Biochemist: The target is a protein phosphatase 2C domain-containing protein from Sphingomonadaceae.

Its sequence: MPDWTWAAASRRGTAHVTTGDGLQDAYRVLTVAGFIIAIACDGAGSTRYGRLGAVIATRVLSRRAAKWVGRHRRLPSPVMMEMWVAEVRLAIFVHADRRGCAMGAFAATLVLAISNGISTLTAHVGDGAVVAQCAGFNEIIALSWPESGQYASTTFFLTDDAVRLRIGIVTDIAVDRVAVLTDGLERLALDFAGKAAHAPFFRSIFGPVASSICVGRNQRLSAQLADFLSSDSVNARTDDDKTLVVAALR

The starting minibinder: MTVEEVIELIHETLPKIEGIPPEALEYVDEFIKEARYGSDDGGFLLDIRDPRTLYLMFKPILETFKKALQ

Modelled complex:
């Protein structure tokens, strides 16, 4: 049964430090039955409850995904993923109704990857990305690309009336490294002109995790990743919240 | 409508819908068990012991497949 080593960090952006706002990103990572489950959600800073929307999404989806892979030892179908996202939206609706506000007050994106190395599922609403390294090759590919509207300022959310859920299932490309990131890291991690992952960036973050003998969460590498995300060099490039999950197959 | 009445409606309706995937039925069964016996999170995110909430969970499934019954 394959195992995964992973490291993850989420750091408040410098723009939120200035306003006194808390971290709006949420993430969850689990290893179950040889699968890595990695979920990151960016809560919209313009909304009152964006953080809570992100938390709800990570909690519902991680619980359902873990139960599924633990029981079935395979990827969920697109229909199953759609039903889990419908559950997220219902949970948000109930919380919004109790507060007397619209679901839009809980706006959050979704970046999700589930993989056993042989097969990978992505589920994606809005910006952020899923990036992987092909097993046995040094090729780094974007498995799920950021989506935005026709206007650059348009972000798609789980709470939109017609949710734009994009599901990818990859069974013909084995992977041994997977990363999930929120939009705060897009300009560092992605080449938008070439519509490709920035391979040197991903090689530098995958290397330490792949070299680790740890199974599951590597706490030291997660702390180092947190320091990197808070560093002056990263903050010079982005002022938004930053979330990065990095996983390597053992 | 009680939780049991909502559950009965779901059990009478979903198996009659042509083309419904077996895993969707399994998901519904798991959700019903949580409504009857509780969940590990104690309903923190979603209180499915409330019959309105349980019905709203399955309403989009019911509406999608009701069209196939006409």
């Amino acid at each position: 049964m394959p195992d995964w080593t992973w490291a993850a960090a989420s750091r408040r952006g410098t723009a939120h430090v200035t306003t006194g706002d808390g971290l709006q990103d949420a993430y969850r990572v689990l290893t179950v039955a040889g699968f890595i489950i990695a979920i990151a959600c960016d809560g919209a800073g313009s909304t009152r409850y964006g953080r809570l929307g992100a938390v709800i999404a990570t909690r519902v989806l991680s619980r359902r995904a873990a139960k599924w892979v633990g029981r079935h030892r395979r990827l969920p179908s697109p229909v199953m993923m759609e039903m889990w996202v419908a559950e997220v939206r219902l949970a948000i609706f109930v919380h919004a109704d109790r507060r007397g506000c619209a679901m839009g007050a809980f706006a959050a994106t979704l970046v999700l990857a589930i993989s056993n190395g042989i097969s990978t599922l992505t589920a994606h609403v809005g910006d952020g990305a899923v990036v992987a390294q092909c097993a046995g090759f040094n090729e780094i590919i974007a498995l799920s690309w950021p989506e935005s509207g026709q206007y650059a300022s348009t972000t798609f959310f789980l709470t939109d009336d017609a949710v734009r859920l994009r599901i990818g299932i990859v069974t013909d490309i084995a992977v041994d490294r997977v990363a999930v990131l929120t939009d705060g890291l897009e300009r560092l991690a992605l080449d938008f002109a070439g519509k490709a992952a920035h391979a040197p960036f991903f090689r530098s973050i995958f290397g330490p995790v792949a070299s680790s003998i740890c199974v599951g969460r590597n706490q030291r590498l997660s702390a180092q990743l947190a320091d990197f995300l808070s560093s002056d060099s990263v903050n010079a490039r982005t002022d938004d919240d930053k979330t990065l999950v990095v996983a390597a197959l053992r | 409508m009680t939780v049991e009445e909502v559950i009965e409606l779901i059990h009478e309706t979903l198996p009659k819908i042509e083309g419904i995937p077996p895993e969707a039925l399994e998901y519904v069964d798991e959700f019903i068990k949580e409504a009857r016996y509780g969940s590990d999170d104690g309903g923190f995110l979603l209180d499915i012991r409330d019959p309105r909430t349980l019905y709203l969970m399955f309403k989009p499934i019911l509406e999608t497949f009701k069209k196939a019954l006409q």

Structural biologist: All structures and outcomes here come from computation, with none measured by experiment.

Biochemist: What happens with Phe31Tyr and Ile61Val together? The binder's Phe31, on helix 2, rests against target Glu87, and its Ile61, on helix 3, against target Met83.

Structural biologist: The variant underperforms the starting design in silico. It has no reliable modelled pose, so I cannot describe new contacts, and the effects of the two changes cannot be separated.

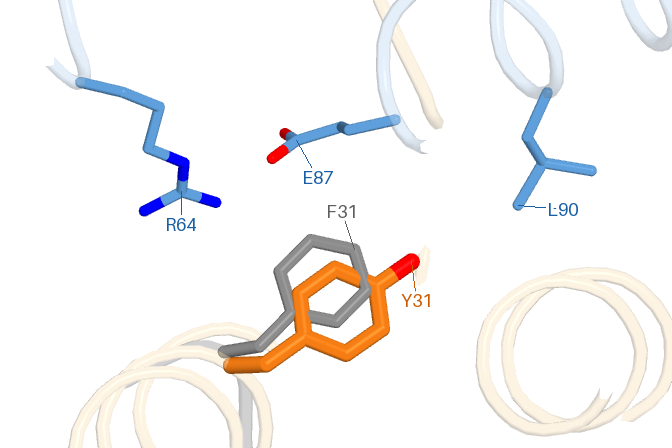
Phe31Tyr beside target Arg64, Glu87 and Leu90, with the old side chain gray, the new one orange and target residues blue. Throughout, dashed lines are the polar contacts of just the one model drawn; the text goes by what most predictions agree on, which may be fewer bonds.

Biochemist: And Leu45Ile with Leu46Phe, in the binder's loop? Leu45 touches target Ile56, Arg59 and Val60, with a backbone hydrogen bond to His95. Leu46 covers target Leu90, Ala91 and Val94.

Structural biologist: Predicted affinity is about the same, and the baseline stays. Phe46 covers the same patch, while Ile45 trades leucine's partners for target Ala91. The contacts don't explain why that trade costs so little.

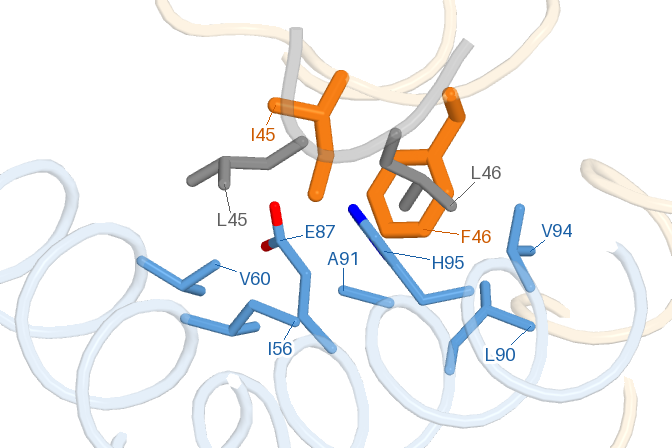
Leu45Ile and Leu46Phe with target Ile56, Val60, Glu87, Leu90, Ala91, Val94 and His95.

Biochemist: What about Leu46Trp on that hydrophobic patch, combined with Glu34Tyr? Glu34, on helix 2, forms salt bridges with target Arg63, Arg64 and Lys67.

Structural biologist: This pair is predicted to bind more weakly, and its placement is uncertain. Losing a negative charge beside that basic cluster could hurt, as could tryptophan's bulk.

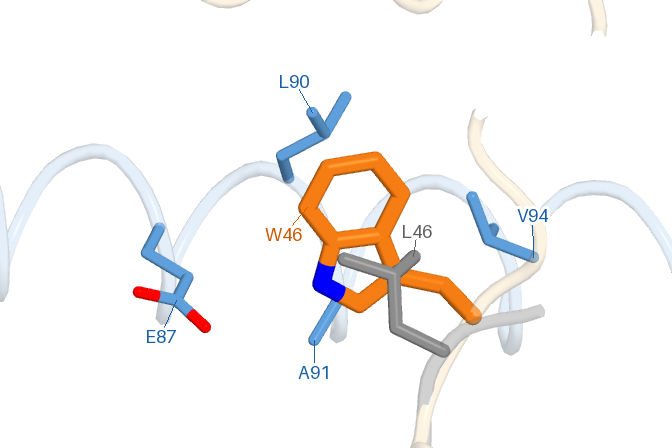
Leu46Trp with target Glu87, Leu90, Ala91 and Val94.

Biochemist: How does Glu23Tyr fare? This helix 2 glutamate lies against target Trp68 and Met80 and hydrogen-bonds to Ser77.

Structural biologist: It is level with the baseline by the score and isn't kept. Tyrosine retains the packing without the hydrogen bond, and binder Leu45 loses touch with target Ile56. The hydrogen bond seems dispensable.

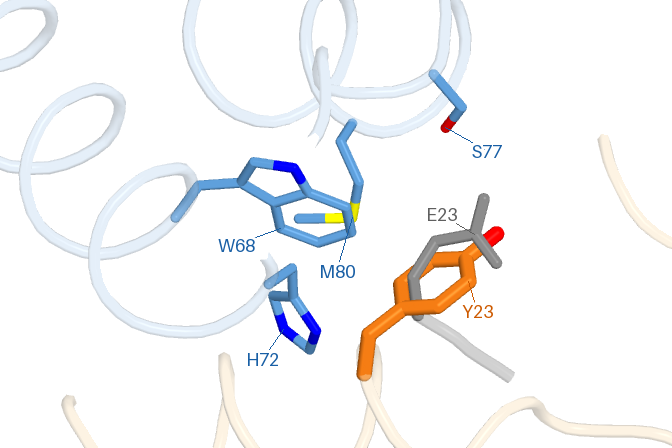
Glu23Tyr with target Trp68, His72, Ser77 and Met80.

Biochemist: Tyr27, on the same helix, nestles among target Arg64, Met80, Met83 and Trp84 and hydrogen-bonds to Glu87. What does Tyr27His do?

Structural biologist: Predicted affinity falls, and no dependable pose emerges. The smaller, more polar ring may be unable to fill that space and still reach target Glu87.

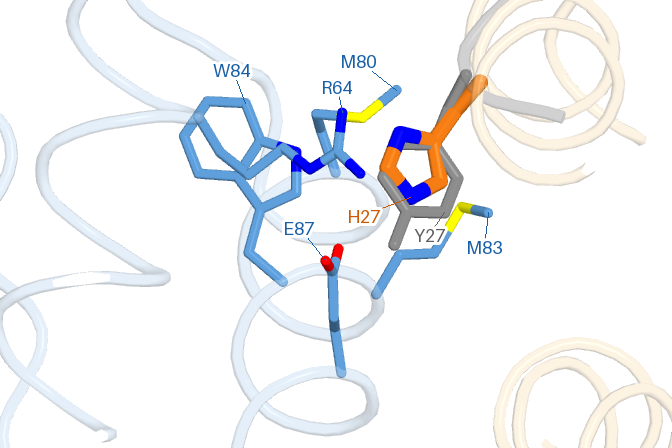
Tyr27His with target Arg64, Met80, Met83, Trp84 and Glu87.

Biochemist: And Asp41Trp? That loop aspartate only grazes target Arg63.

Structural biologist: The variant is inferior by the score, with no trustworthy pose to inspect. So faint a contact explains little, though a large aromatic group might suit this loop less than a small acid does.

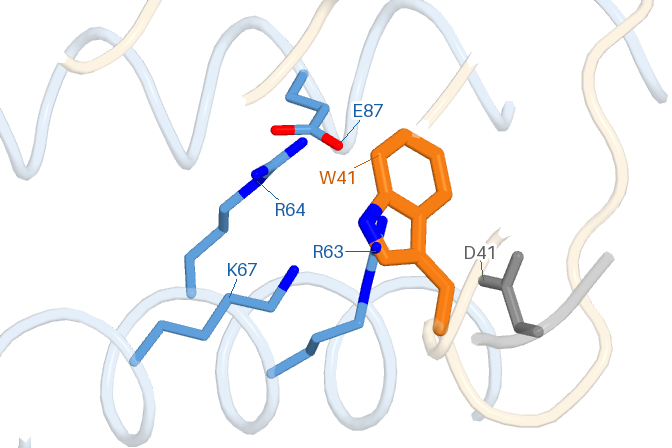
Asp41Trp laid onto the baseline's pose, with target Arg63, Arg64, Lys67 and Glu87.

Biochemist: What if Tyr27Asp replaces the ring lying against target Met80, Met83 and Trp84?

Structural biologist: Predicted affinity falls sharply. The binder cannot be placed with confidence, but aspartate would presumably give up the ring's packing and bring a charge close to hydrophobic side chains and the target's acidic Glu87.

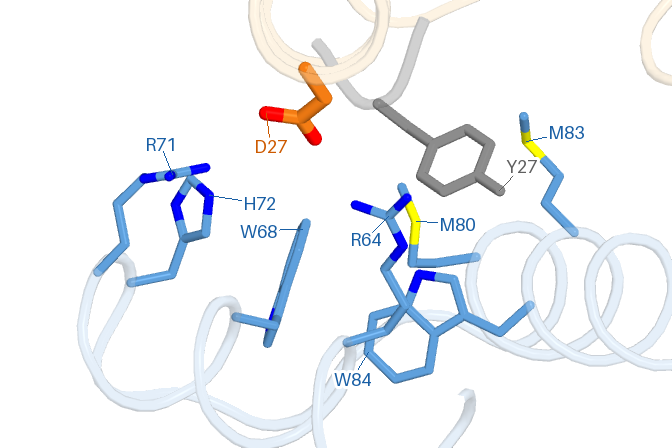
Tyr27Asp laid onto the baseline's pose, with target residues including Arg64, Met80, Met83 and Trp84.

Biochemist: Glu30, on helix 2, makes a salt bridge with target Arg71. How does Glu30Asp compare?

Structural biologist: It outperforms the starting design in silico and becomes the baseline. Asp30 keeps the bridge, while binder Glu34 loses its link to target Lys67. A shorter acid may sacrifice less freedom when it pairs, though the contacts alone don't account for the gain.

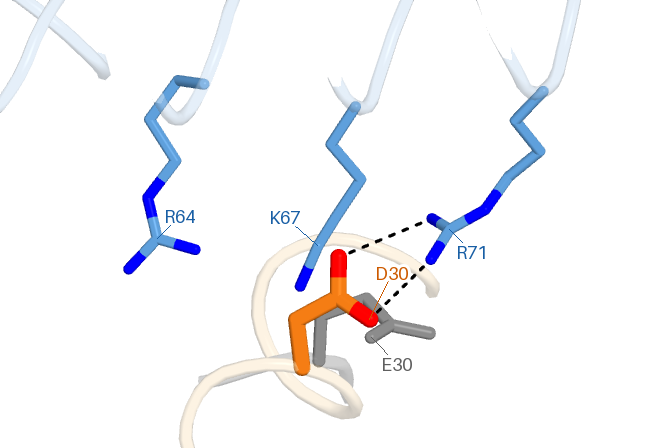
Glu30Asp with target Arg64, Lys67 and Arg71.

Biochemist: What about Phe44His with Ile61Trp? Loop residue Phe44 meets target His95 through packing and a backbone hydrogen bond, and Ile61 touches target Met83.

Structural biologist: Predicted affinity hardly moves, so neither is carried forward. His44 has no lasting partner, and Trp61 stays on target Met83. Binder Asp30 gains a salt bridge to target Lys67, while binder Ser39 and Asp41 engage target Arg63. Gains and losses may cancel.

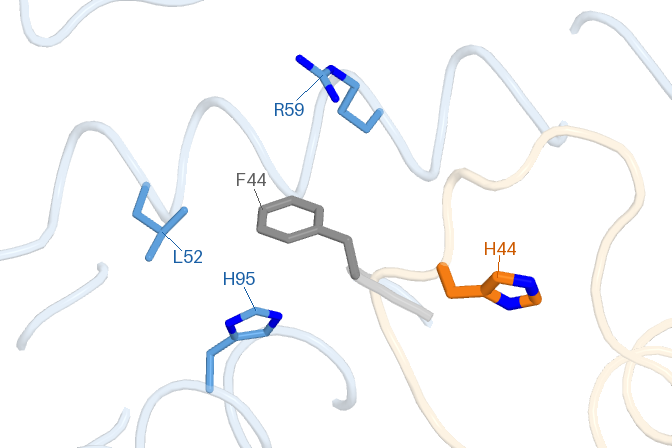
Phe44His with target Leu52, Arg59 and His95.

Biochemist: Ile48, also in the loop, has no consistent contact with the target. What comes of Ile48Phe?

Structural biologist: The variant is predicted to bind far more tightly and is the new baseline. Yet Phe48 only brushes target Arg64 and Glu87, too little to explain the effect. The ring might steady the binder's loop, but that is conjecture.

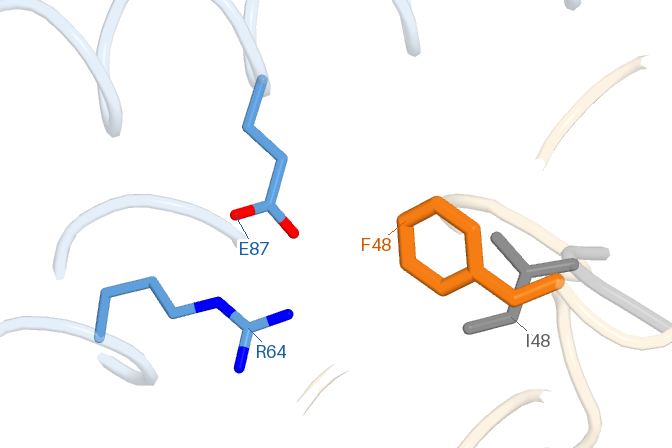
Ile48Phe with target Arg64 and Glu87.

Biochemist: And Glu26Tyr, on helix 2? Glu26 lies along target Arg71, forms a salt bridge with it and hydrogen-bonds to His72.

Structural biologist: That underperforms in silico. Tyr26 simply leans on target His72. Binder Glu34 gains a bridge to target Arg63, and binder Met57 reaches target Ala86, but these apparently cannot replace the lost polar pairing.

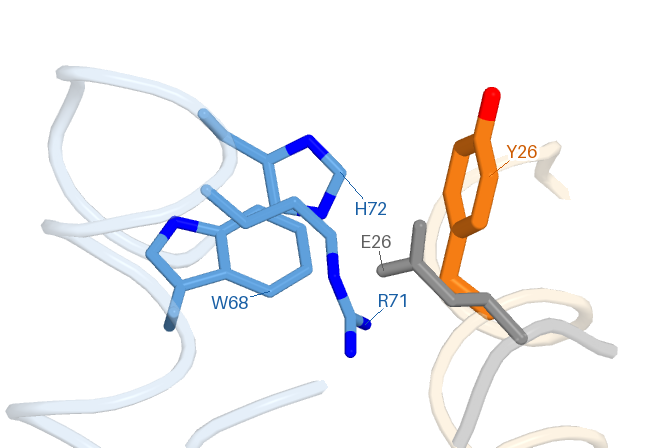
Glu26Tyr with target Trp68, Arg71 and His72.

Biochemist: What does Leu46Trp do alone, where leucine sits on target Leu90, Ala91 and Val94?

Structural biologist: It is far inferior by the score. Trp46 keeps target Leu90 and Ala91 but leaves Val94, instead touching and hydrogen-bonding to Glu87. Binder Phe44 and Ala68 pick up target Ile56 and Val79, respectively. Despite these additions, the indole is probably too large to sit well on the patch.

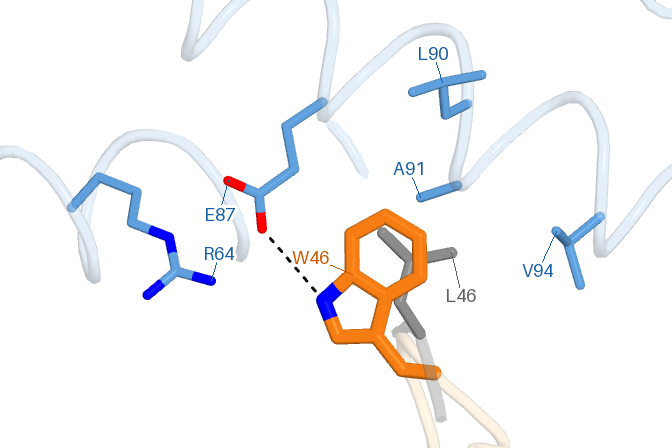
Leu46Trp with target Arg64, Glu87, Leu90, Ala91 and Val94.

Biochemist: Suppose that patch gets Leu46Phe, while Leu45Val replaces the leucine spanning target Ile56, Arg59 and Val60?

Structural biologist: Predicted affinity falls steeply. Phe46 holds the patch, but Val45 retains only target Val60 and the backbone bond to His95. Binder Phe44 and Leu56 lose packing, while Pro60, Phe65 and Ala68 gain some. Valine's shorter reach may matter, but Ile45 also sheds contacts alongside Phe46 without a penalty on the earlier baseline, so the cause is unclear.

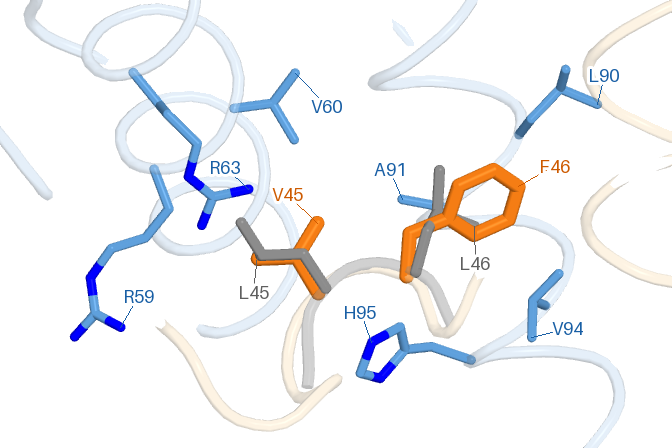
Leu45Val and Leu46Phe with target Arg59, Val60, Arg63, Leu90, Ala91, Val94 and His95.

Biochemist: On helix 3, Thr64 touches target Met83, and Phe65 touches target Val79 and Met83. How do Thr64Ile and Phe65Leu fare together?

Structural biologist: They outperform the baseline by a wide margin in silico, and both are carried forward. Ile64 lies against target Glu82 and Met83, and Leu65 stays on Met83. Binder Ala24 also meets that methionine, while binder Glu34 bridges to target Arg63 and binder Leu46 reaches target Glu87. A snugger hydrophobic fit around Met83 is plausible, though neither change can be credited alone.

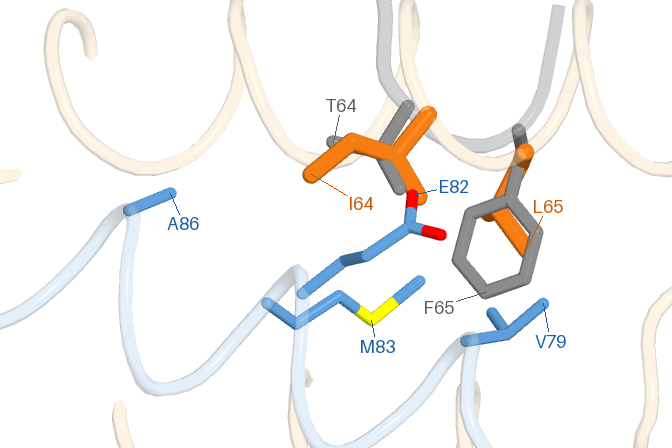
Thr64Ile and Phe65Leu with target Val79, Glu82, Met83 and Ala86.

Biochemist: What about Ile64Glu with Ala68Tyr? Ile64 has those contacts with target Glu82 and Met83, and Ala68, a turn along, scarcely reaches target Val79.

Structural biologist: The pair is predicted to bind much more weakly. Glu64 sits near target Glu82, suggesting charge repulsion on top of lost packing. Tyr68 touches target Val79 and hydrogen-bonds to Glu82, and polar contacts form elsewhere, but the binder also loses packing at target Ala86 and Glu87. Each change's share is unresolved.

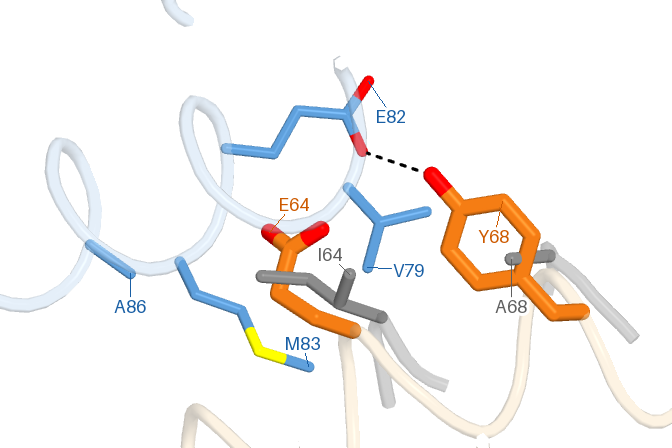
Ile64Glu and Ala68Tyr with target Val79, Glu82, Met83 and Ala86.

Biochemist: And Leu45Phe, at the loop leucine on target Ile56, Arg59 and Val60?

Structural biologist: Predicted affinity is essentially unchanged, so leucine stays. Phe45 exchanges target Val60 for Val55 and keeps the backbone bond to His95. Binder Glu23, Asp40 and Phe48 gain contacts, perhaps offset by binder Phe44 letting go of target His95.

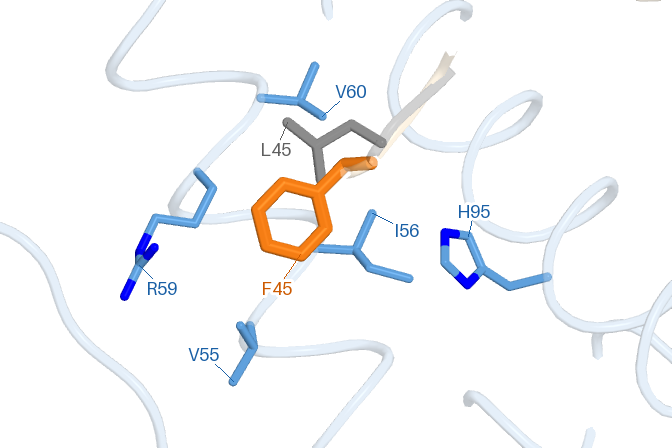
Leu45Phe with target Val55, Ile56, Arg59, Val60 and His95.

Biochemist: Which design is best overall?

Structural biologist: The one carrying Glu30Asp, Ile48Phe, Thr64Ile and Phe65Leu. It is far superior to the start by the score, and its interface is modelled with confidence.

Its sequence: MTVEEVIELIHETLPKIEGIPPEALEYVDDFIKEARYGSDDGGFLLDFRDPRTLYLMFKPILEILKKALQ

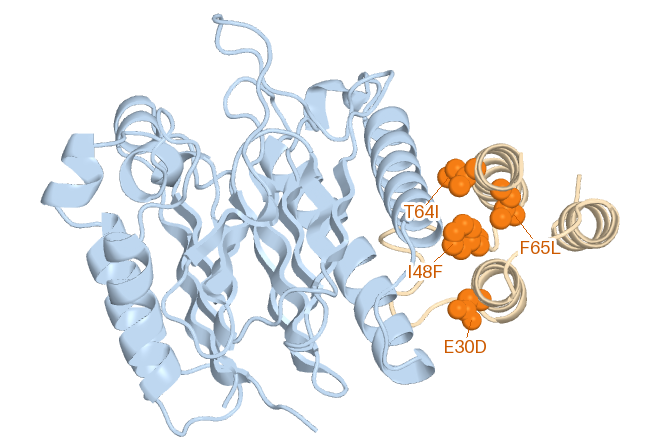
The whole final complex, with the target pale blue, the binder pale orange and side chains that differ from the start as orange spheres.

Biochemist: So what does this target want from a binder?

Structural biologist: The predictions favor a hydrophobic center edged with acids. Binder Tyr27, Ala24, Ile61, Ile64 and Leu65 surround target Met83, with tyrosine preferred at 27 and the aliphatic pair at 64 and 65. In the loop, they favor leucine or phenylalanine at 45, leucine at 46 against target Leu90, Ala91 and Val94, and phenylalanine at 48 despite its slight contact. At the edge, binder Glu26 and Asp30 pair with target Arg71, and binder Glu34 with target Arg63 and Arg64.

In the binder, they disfavor histidine or aspartate at 27, tyrosine at 26, and tryptophan at 41 or 46. Valine at 45 and an acid at 64 also look best avoided, though that evidence comes only from paired changes.